# Fitting an antibody Fv to an acidic sheet on a MaoC family dehydratase

An arginine flanked by glutamates marked this site on a MaoC family dehydratase from Halobacteria. It sat on a largely acidic β-sheet, and both chains of the antibody Fv converged on it. All structures and outcomes described here were predicted by computation, and none was measured.

Target sequence: MPRRHTLSRMVDYFEDIEVGVRRELGSYRMSDDEIKEFAEQYDPLPIHTDAELASRSRHEGVIASGFHTFAATNRIVTENFKSNLAVIAGLGIDDLRWYNPVRPEDTLTAEMEVLEKRTSESDPNRGIFRLDVTASNQDGDDVISFVDTGMVEVRETP

Starting design: VH: EVQLVQSGAEVKKPGESLKISCKGSGYKSPKQYMGWVRQMPGKGLEWMGDINLRLDFITYSEKFKVQVTISADKSISTAYLQWSSLKASDTAMYYCARNNKISKGNLGLVIQYWGQGTLVTVSS VL: DIVMTQTPLSLSVTPGQPASISCRSSQSVLEGKTNTLLHWYLQKPGQSPQLLIYKVSNRFSGVPDRFSGSGSGTDFTLKISRVEAEDVGVYYCSQSLNGRYTFGQGTKVEIK

Predicted structure:
Amino acid sequence: MPRRHTLSRMVDYFEDIEVGVRRELGSYRMSDDEIKEFAEQYDPLPIHTDAELASRSRHEGVIASGFHTFAATNRIVTENFKSNLAVIAGLGIDDLRWYNPVRPEDTLTAEMEVLEKRTSESDPNRGIFRLDVTASNQDGDDVISFVDTGMVEVRETP
Amino acid sequence: EVQLVQSGAEVKKPGESLKISCKGSGYKSPKQYMGWVRQMPGKGLEWMGDINLRLDFITYSEKFKVQVTISADKSISTAYLQWSSLKASDTAMYYCARNNKISKGNLGLVIQYWGQGTLVTVSS
Amino acid sequence: DIVMTQTPLSLSVTPGQPASISCRSSQSVLEGKTNTLLHWYLQKPGQSPQLLIYKVSNRFSGVPDRFSGSGSGTDFTLKISRVEAEDVGVYYCSQSLNGRYTFGQGTKVEIK
Repeated sequence: MPRRHTLSRMVDYFEDIEVGVRRELGSYRMSDDEIKEFAEQYDPLPIHTDAELASRSRHEGVIASGFHTFAATNRIVTENFKSNLAVIAGLGIDDLRWYNPVRPEDTLTAEMEVLEKRTSESDPNRGIFRLDVTASNQDGDDVISFVDTGMVEVRETP
Repeated sequence: EVQLVQSGAEVKKPGESLKISCKGSGYKSPKQYMGWVRQMPGKGLEWMGDINLRLDFITYSEKFKVQVTISADKSISTAYLQWSSLKASDTAMYYCARNNKISKGNLGLVIQYWGQGTLVTVSS
Repeated sequence: DIVMTQTPLSLSVTPGQPASISCRSSQSVLEGKTNTLLHWYLQKPGQSPQLLIYKVSNRFSGVPDRFSGSGSGTDFTLKISRVEAEDVGVYYCSQSLNGRYTFGQGTKVEIK
């Protein structure tokens, strides 16, 4: 549906993406309550949900689910990059790796680099972009990295 | 402590090839950028480019993209700067450079770590 | 490329007196809404450059509080409230927008 004429939020398109752009994005605090709530729904291992059992683990305390860390990092990327694009869909995640645990009250900061863009082979009105994404904690230790592939609208001529 | 140790000074003639190195140590993250900065005699600093060690993704400054090759061997945490055919105008000090986060992610993409420099002299 | 222009290019200062260096970028160095990627480095004689100030006004660890940075838009300033002998060297402003670094020409600071 077309947007209302009086107020239209500007978004960027395929043409506005520049390969090699590298940015420090925003941050996100991983609260204790949030870590336990996520894990109870999606990854209910005791190391993510039970402070007493987790304290006896090799991590010596509760750590966030790796899937939660991924979702929180994606939130940062979405708020600071993707929400400004005419995104159609996510296409895939490659090379997802976890490095260090995320602990209650850690602050994650994400950074990204645009690796590639190309028009879709099946639809030249759609573009594909690939991002290198890494998040680190407040001590500068990396916690996660992945390559994010997404689909974006091509800007129509005026 | 993060350290960047560069290969020693080089004296070369025009037309010769050269590959200089920078070895990093003392950091915990596999994803780091290793970059190169040129300083011609009596001149300022010029960023040449860098490499994403995890992905081997190279970004060049427009000025340098056809003049040099940046590469790395991540198994030994080493980045390289290479010329296929040196010119007298390549005489300069070459610093390797690296960013790293130390605090709550507020440093950004600053160049925090600098190697000791490699002096390259090209003369006949 | 974003051109960084420093003034003056050379500065001779009596010990204990203030010094001020200006830096202008040819375009905005703002990342997002709040992240102004303007930094200052010092290269002391015979040494590699070292970080002094990041993101306009933040002193890097171990940098004395006589160094301060300010500015907005495309105009930035480094101030040394009382120049000391150890402050001799060349000061560079730099921008890091999009991970593509450029430096000003440098300002050589000397003691009279």

Numbering is sequential along each chain and follows no antibody scheme. H: and L: mark the binder's heavy and light chains, and residues without a prefix belong to the target.

That arginine, Arg22, initially formed a salt bridge with H:Asp50 and lay against H:Tyr33 and H:Leu109, while its backbone paired with L:Asn98 and L:Gly99. Each variant was built on the best design so far, called the baseline.

## H:P30I and H:N106G

H:Pro30 in CDR-H1 had rested against Tyr99, and H:Asn106 in CDR-H3 had only grazed Glu24. With isoleucine and glycine in their places, the variant ranked far better and became the baseline.

H:Ile30 kept Tyr99, added packing against Thr134 and Asp142, and hydrogen-bonded to Asp142 through its backbone. H:Gly106 made no lasting contact. Replacing proline frees a backbone NH, which may have helped, but neither mutation was tested alone.

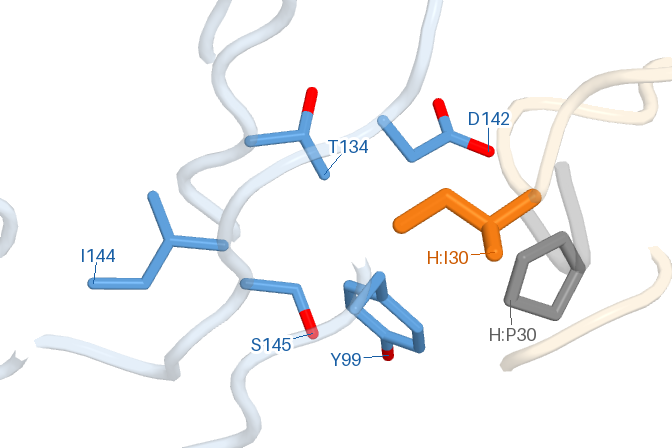
H:P30I, with the old side chain gray, the new one orange, and target residues including Tyr99, Thr134 and Asp142 blue. Throughout, dashed lines are the polar contacts of just the one model drawn; the discussion ignores those that don't recur across predictions.

## H:K31I and H:N52S

H:Lys31 had lain against Thr134 and formed a salt bridge with Glu111, while H:Asn52 hydrogen-bonded to Glu113. Changing them to isoleucine and serine was predicted to be harmful, so the baseline stayed.

H:Ile31 preserved the packing without the charge, and H:Ser52 had no steady partner. Losing polar contacts with the glutamates was the likely cost.

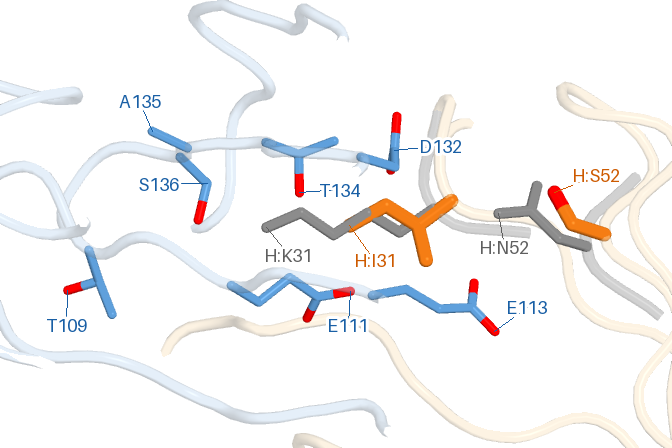
H:K31I and H:N52S near Glu111, Glu113 and Thr134.

## L:G99W

Tryptophan replaced L:Gly99 in CDR-L3, whose backbone had bonded to that of Arg22. The modelled interface deteriorated sharply, and the mutation was dropped.

No reliable pose emerged, so contacts could not explain the result. The loop may have needed glycine's small size or backbone freedom.

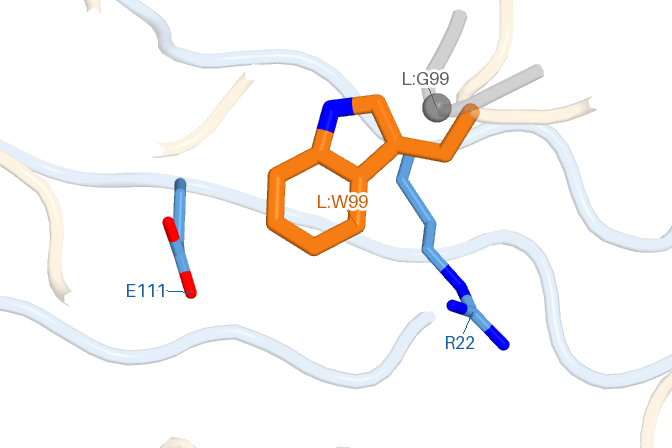
L:G99W with Arg22 and Glu111.

## H:L55R

H:Leu55 in CDR-H2, which had packed against Leu115 and Asp132, became arginine. This variant ranked better and was carried forward.

H:Arg55 retained that packing and added salt bridges to Asp95 and Asp132, while H:Asn52 gained a hydrogen bond to Asp132. Arginine probably suited this mixed patch because its hydrocarbon stem could stand in for leucine while its tip reached the carboxylates.

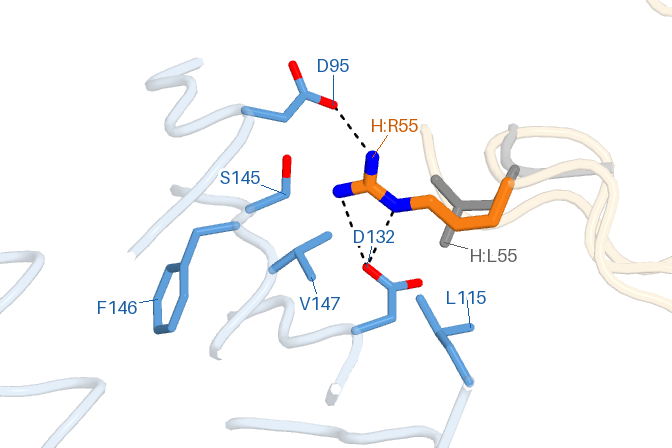
H:L55R beside Asp95, Leu115 and Asp132.

## H:I30T and H:R54Y

H:Ile30 had engaged Tyr99 and Asp142, and H:Arg54 had formed a salt bridge with Asp132. Substituting threonine and tyrosine was predicted to be very harmful, and neither was kept.

H:Thr30 scarcely reached Asp142, and H:Tyr54 traded the salt bridge for a hydrogen bond to Tyr99. The lost packing, the lost charge pair or both could have been responsible.

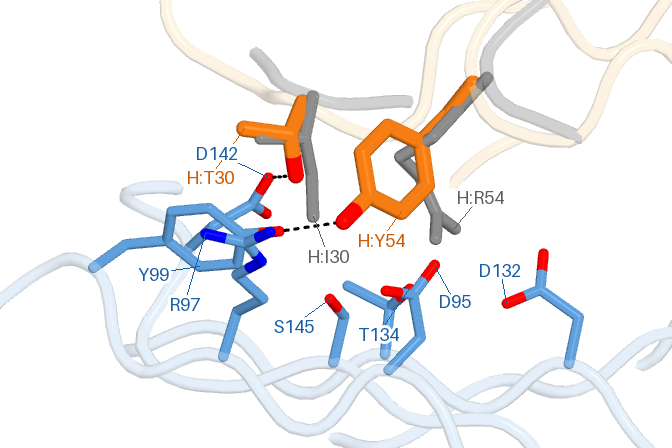
H:I30T and H:R54Y near Tyr99, Asp132 and Asp142.

## H:R55F, L:R100L and L:Y101F

These mutations removed polar groups from H:Arg55, which had bridged Asp95 and Asp132, from L:Arg100, which had brushed Glu18, and from L:Tyr101, which had hydrogen-bonded to Arg22. The variant ranked far worse and was discarded.

The complex could not be placed with confidence. Phenylalanine beside the aspartates was a plausible mismatch, though no contacts were available to support that reading.

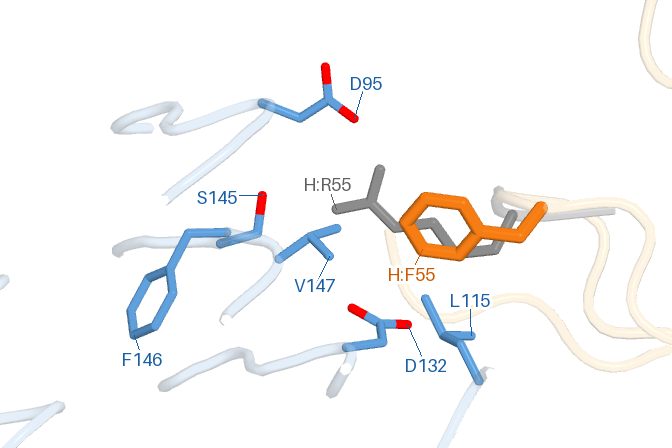
H:R55F with Asp95, Leu115 and Asp132.

## L:N98E and L:R100L

L:Asn98 had touched Val21, paired with the Arg22 backbone and hydrogen-bonded to Arg23, whereas L:Arg100 had hardly met Glu18. With glutamate and leucine there, the modelled interface deteriorated, and the baseline held.

L:Glu98 kept the packing and backbone bond and formed a salt bridge with Arg23, but it also sat close to Glu18. L:Leu100 found no stable contact. Making this loop more negative beside an acidic surface may have outweighed the new bridge.

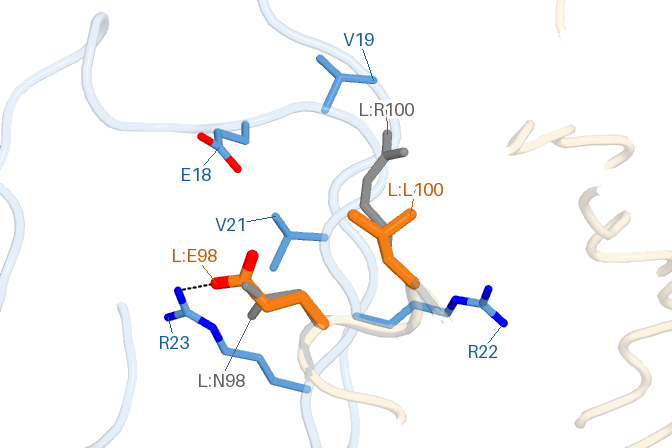
L:N98E and L:R100L near Glu18, Val21 and Arg23.

## H:R54N and H:F57I

H:Arg54 had paired with Asp132, and H:Phe57 had covered Val19, Gly20, Glu113 and Leu115. Shortened to asparagine and isoleucine, they gave a variant that ranked far worse and was set aside.

H:Asn54 lost touch with the target, and H:Ile57 only skimmed Glu113 and Leu115. CDR-H2 apparently needed more reach at one or both positions.

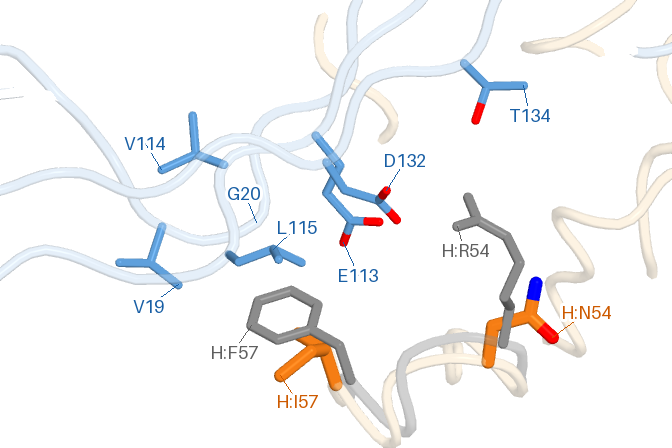
H:F57I and H:R54N with Val19, Glu113, Leu115 and Asp132.

## H:I102N and L:L37Y

Asparagine replaced H:Ile102, which had leaned on Glu111, and tyrosine replaced L:Leu37 in CDR-L1, which had lacked a steady contact. The modelled interface improved, making this the baseline.

L:Tyr37 hydrogen-bonded to Glu24, while H:Asn102 merely grazed Gly140. Nearby, L:Glu31 gave up its contacts with the like-charged Glu24 and formed a salt bridge with Arg23. Better polar matching around Glu24 may explain the gain, although the heavy-chain mutation could have contributed.

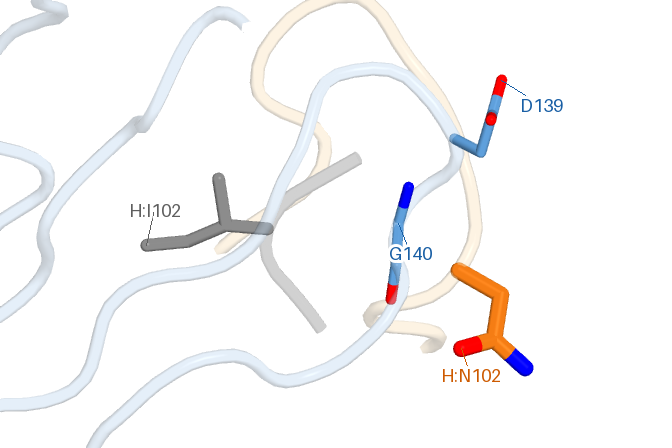
H:I102N near Asp139 and Gly140, with the old binder laid onto the new pose.

## H:S29F, H:N99Y and H:N102H

Rings were introduced at H:Ser29, which had hydrogen-bonded to Asp142, and at H:Asn99 and H:Asn102, which had lightly touched Arg22 and Gly140, respectively. The set was predicted to be harmless but brought no gain, so the baseline remained.

H:Phe29 lost the bond, the other rings stayed marginal, and H:Ile30 disengaged from Tyr99 and Asp142. New salt bridges from H:Arg54 to Asp142 and from H:Lys101 to Asp132 may have compensated.

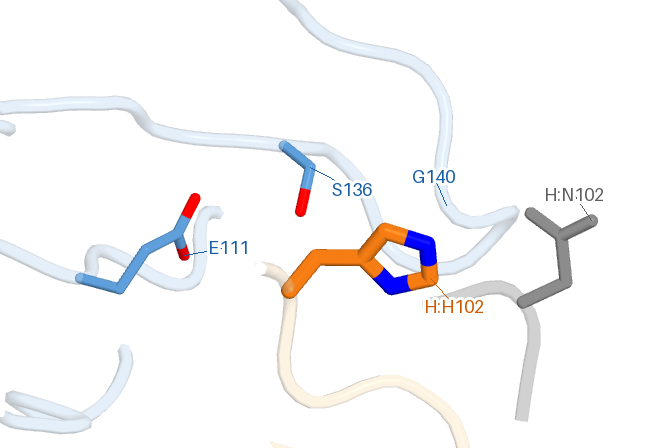
H:N102H near Glu111, Ser136 and Gly140, with the old binder superposed on the new pose.

## H:N102I and H:L109R

H:Asn102, at the fringe of Gly140, reverted to isoleucine, and H:Leu109, which had rested on Arg22, became arginine. The pair ranked far worse and was not retained.

H:Arg109 still packed against Arg22 and bonded to its backbone, but L:Tyr101 lost its hydrogen bond there. Crowding Arg22 with another positive charge was a possible cause, though the reversion's share was unknown.

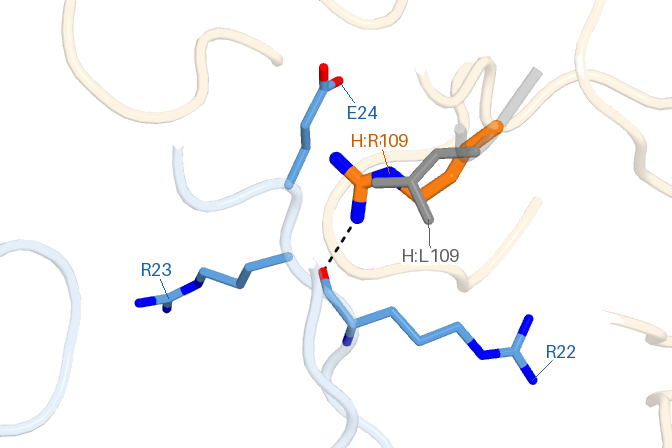
H:L109R beside Arg22, Arg23 and Glu24.

## H:G108H and H:L109W

H:Gly108 had bonded to Glu24 through its backbone, next to the contact between H:Leu109 and Arg22. Enlarging them to histidine and tryptophan was predicted to be harmful, leaving the baseline unchanged.

H:His108 engaged Glu111 instead of Glu24, H:Trp109 stayed on Arg22, and the L:Tyr101 bond again disappeared. The extra bulk may have disturbed the loop's fit.

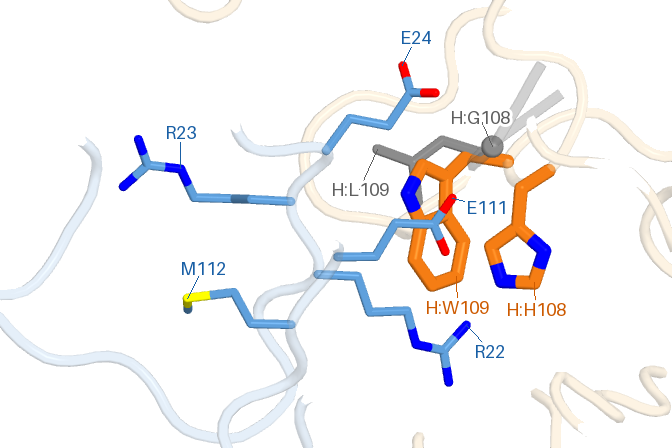
H:L109W and H:G108H near Arg22, Glu24 and Glu111.

## H:D50T and H:F57Y

Threonine replaced H:Asp50, the salt-bridge partner of Arg22, and tyrosine replaced H:Phe57 over Val19, Gly20, Glu113 and Leu115. The variant ranked about the same and was not adopted.

H:Thr50 barely reached Arg22, while H:Tyr57 kept Leu115 and hydrogen-bonded to Glu116. Either that bond offset the losses or the salt bridge mattered little. The L:Tyr101 bond vanished here too, suggesting that its loss alone did not explain the preceding setbacks.

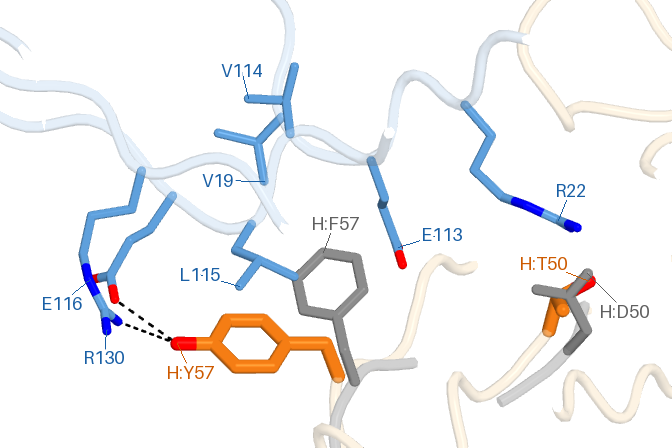
H:F57Y and H:D50T with Arg22, Leu115 and Glu116.

## H:K101V, H:K104S and H:G105K

These mutations fell in a loosely engaged stretch of CDR-H3. H:Lys101 had brushed Glu111 and Gly140, H:Lys104 had skimmed Gln138 and Asp139, and H:Gly105 had made no lasting contact. Together they were predicted to be helpful and entered the baseline.

H:Ser104 packed against Gln138 and hydrogen-bonded to the backbone of Asn137 and Gln138, while H:Ser103 gained packing with Glu111. H:Val101 and H:Lys105 remained peripheral. A small hydroxyl side chain may have let the loop settle closer, although no variant isolated it.

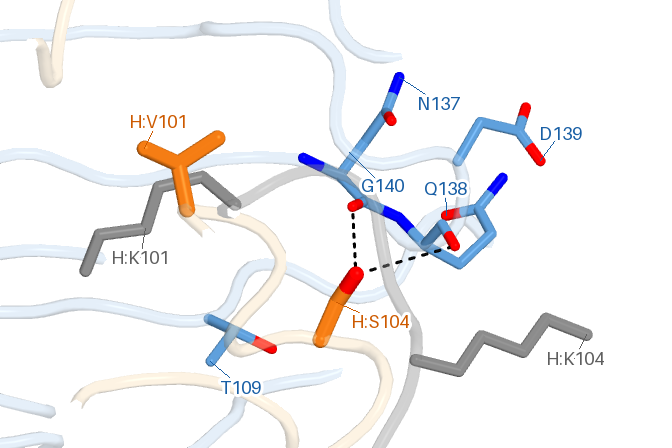
H:K104S and H:K101V near Asn137, Gln138 and Gly140, with the old binder overlaid on the new pose.

## H:S29R, H:Y33D and H:N102R

H:Ser29 had bonded to Asp142, H:Tyr33 had packed against Arg22 and Glu113 while hydrogen-bonding to the latter, and H:Asn102 had grazed Gly140. With charges at all three positions, the modelled interface deteriorated greatly, and the baseline stood.

H:Arg29 formed salt bridges with Glu111 and Asp142, and H:Arg102 stayed marginal. H:Asp33 paired with Arg22 but lay close to Glu113. That repulsion and the missing aromatic packing plausibly outweighed the new bridges.

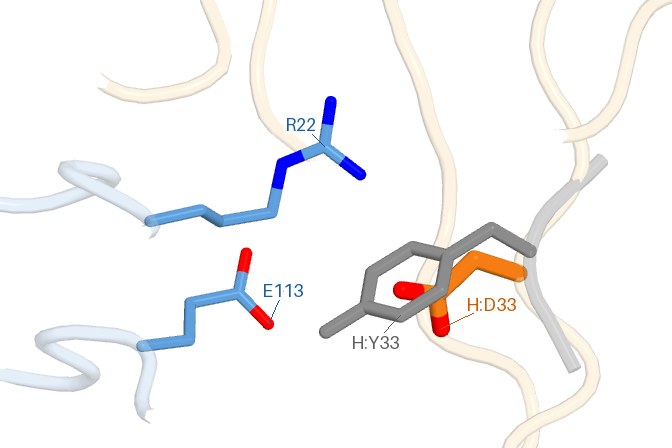
H:Y33D beside Arg22 and Glu113.

## The final design

The best design combined H:P30I, H:L55R, H:K101V, H:I102N, H:K104S, H:G105K, H:N106G and L:L37Y. It ranked far better than the start, and its interface was confidently predicted.

Final sequence: VH: EVQLVQSGAEVKKPGESLKISCKGSGYKSIKQYMGWVRQMPGKGLEWMGDINLRRDFITYSEKFKVQVTISADKSISTAYLQWSSLKASDTAMYYCARNNVNSSKGLGLVIQYWGQGTLVTVSS VL: DIVMTQTPLSLSVTPGQPASISCRSSQSVLEGKTNTYLHWYLQKPGQSPQLLIYKVSNRFSGVPDRFSGSGSGTDFTLKISRVEAEDVGVYYCSQSLNGRYTFGQGTKVEIK

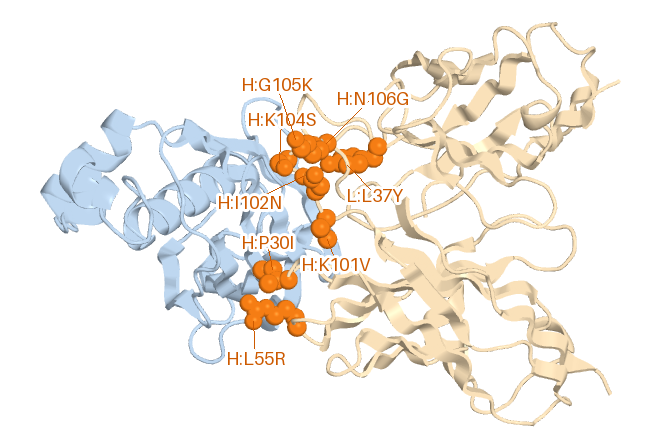
The whole final complex, with the target pale blue, the binder pale orange and side chains that differ from the start as orange spheres.

## What this target wanted from a binder

The predictions favored long, positive side chains over Asp95 and Asp132, supplied by H:Arg54 and H:Arg55. Of all the improvements, only H:L55R was isolated. They also favored an aromatic ring at H:57 against Leu115, with H:Ile30, H:Lys31 and H:Asn52 providing packing and hydrogen bonds along the sheet.

Around Arg22, the preferred designs kept uncharged packing from H:Tyr33 and H:Leu109, backbone pairing from L:Asn98, and glycine at L:99 and H:108. At the edges, they placed hydroxyl side chains at L:37 and H:104, facing Glu24 and the Asn137–Gln138 backbone.

Mostly on the evidence of combined mutations, the predictions argued against shortening the side chains at H:54 and H:57, crowding Arg22 with tryptophan or arginine, and placing carboxylates near Glu18 or Glu113. Variants that gained a salt bridge to a target arginine still ranked worse when the new acid also sat beside a glutamate.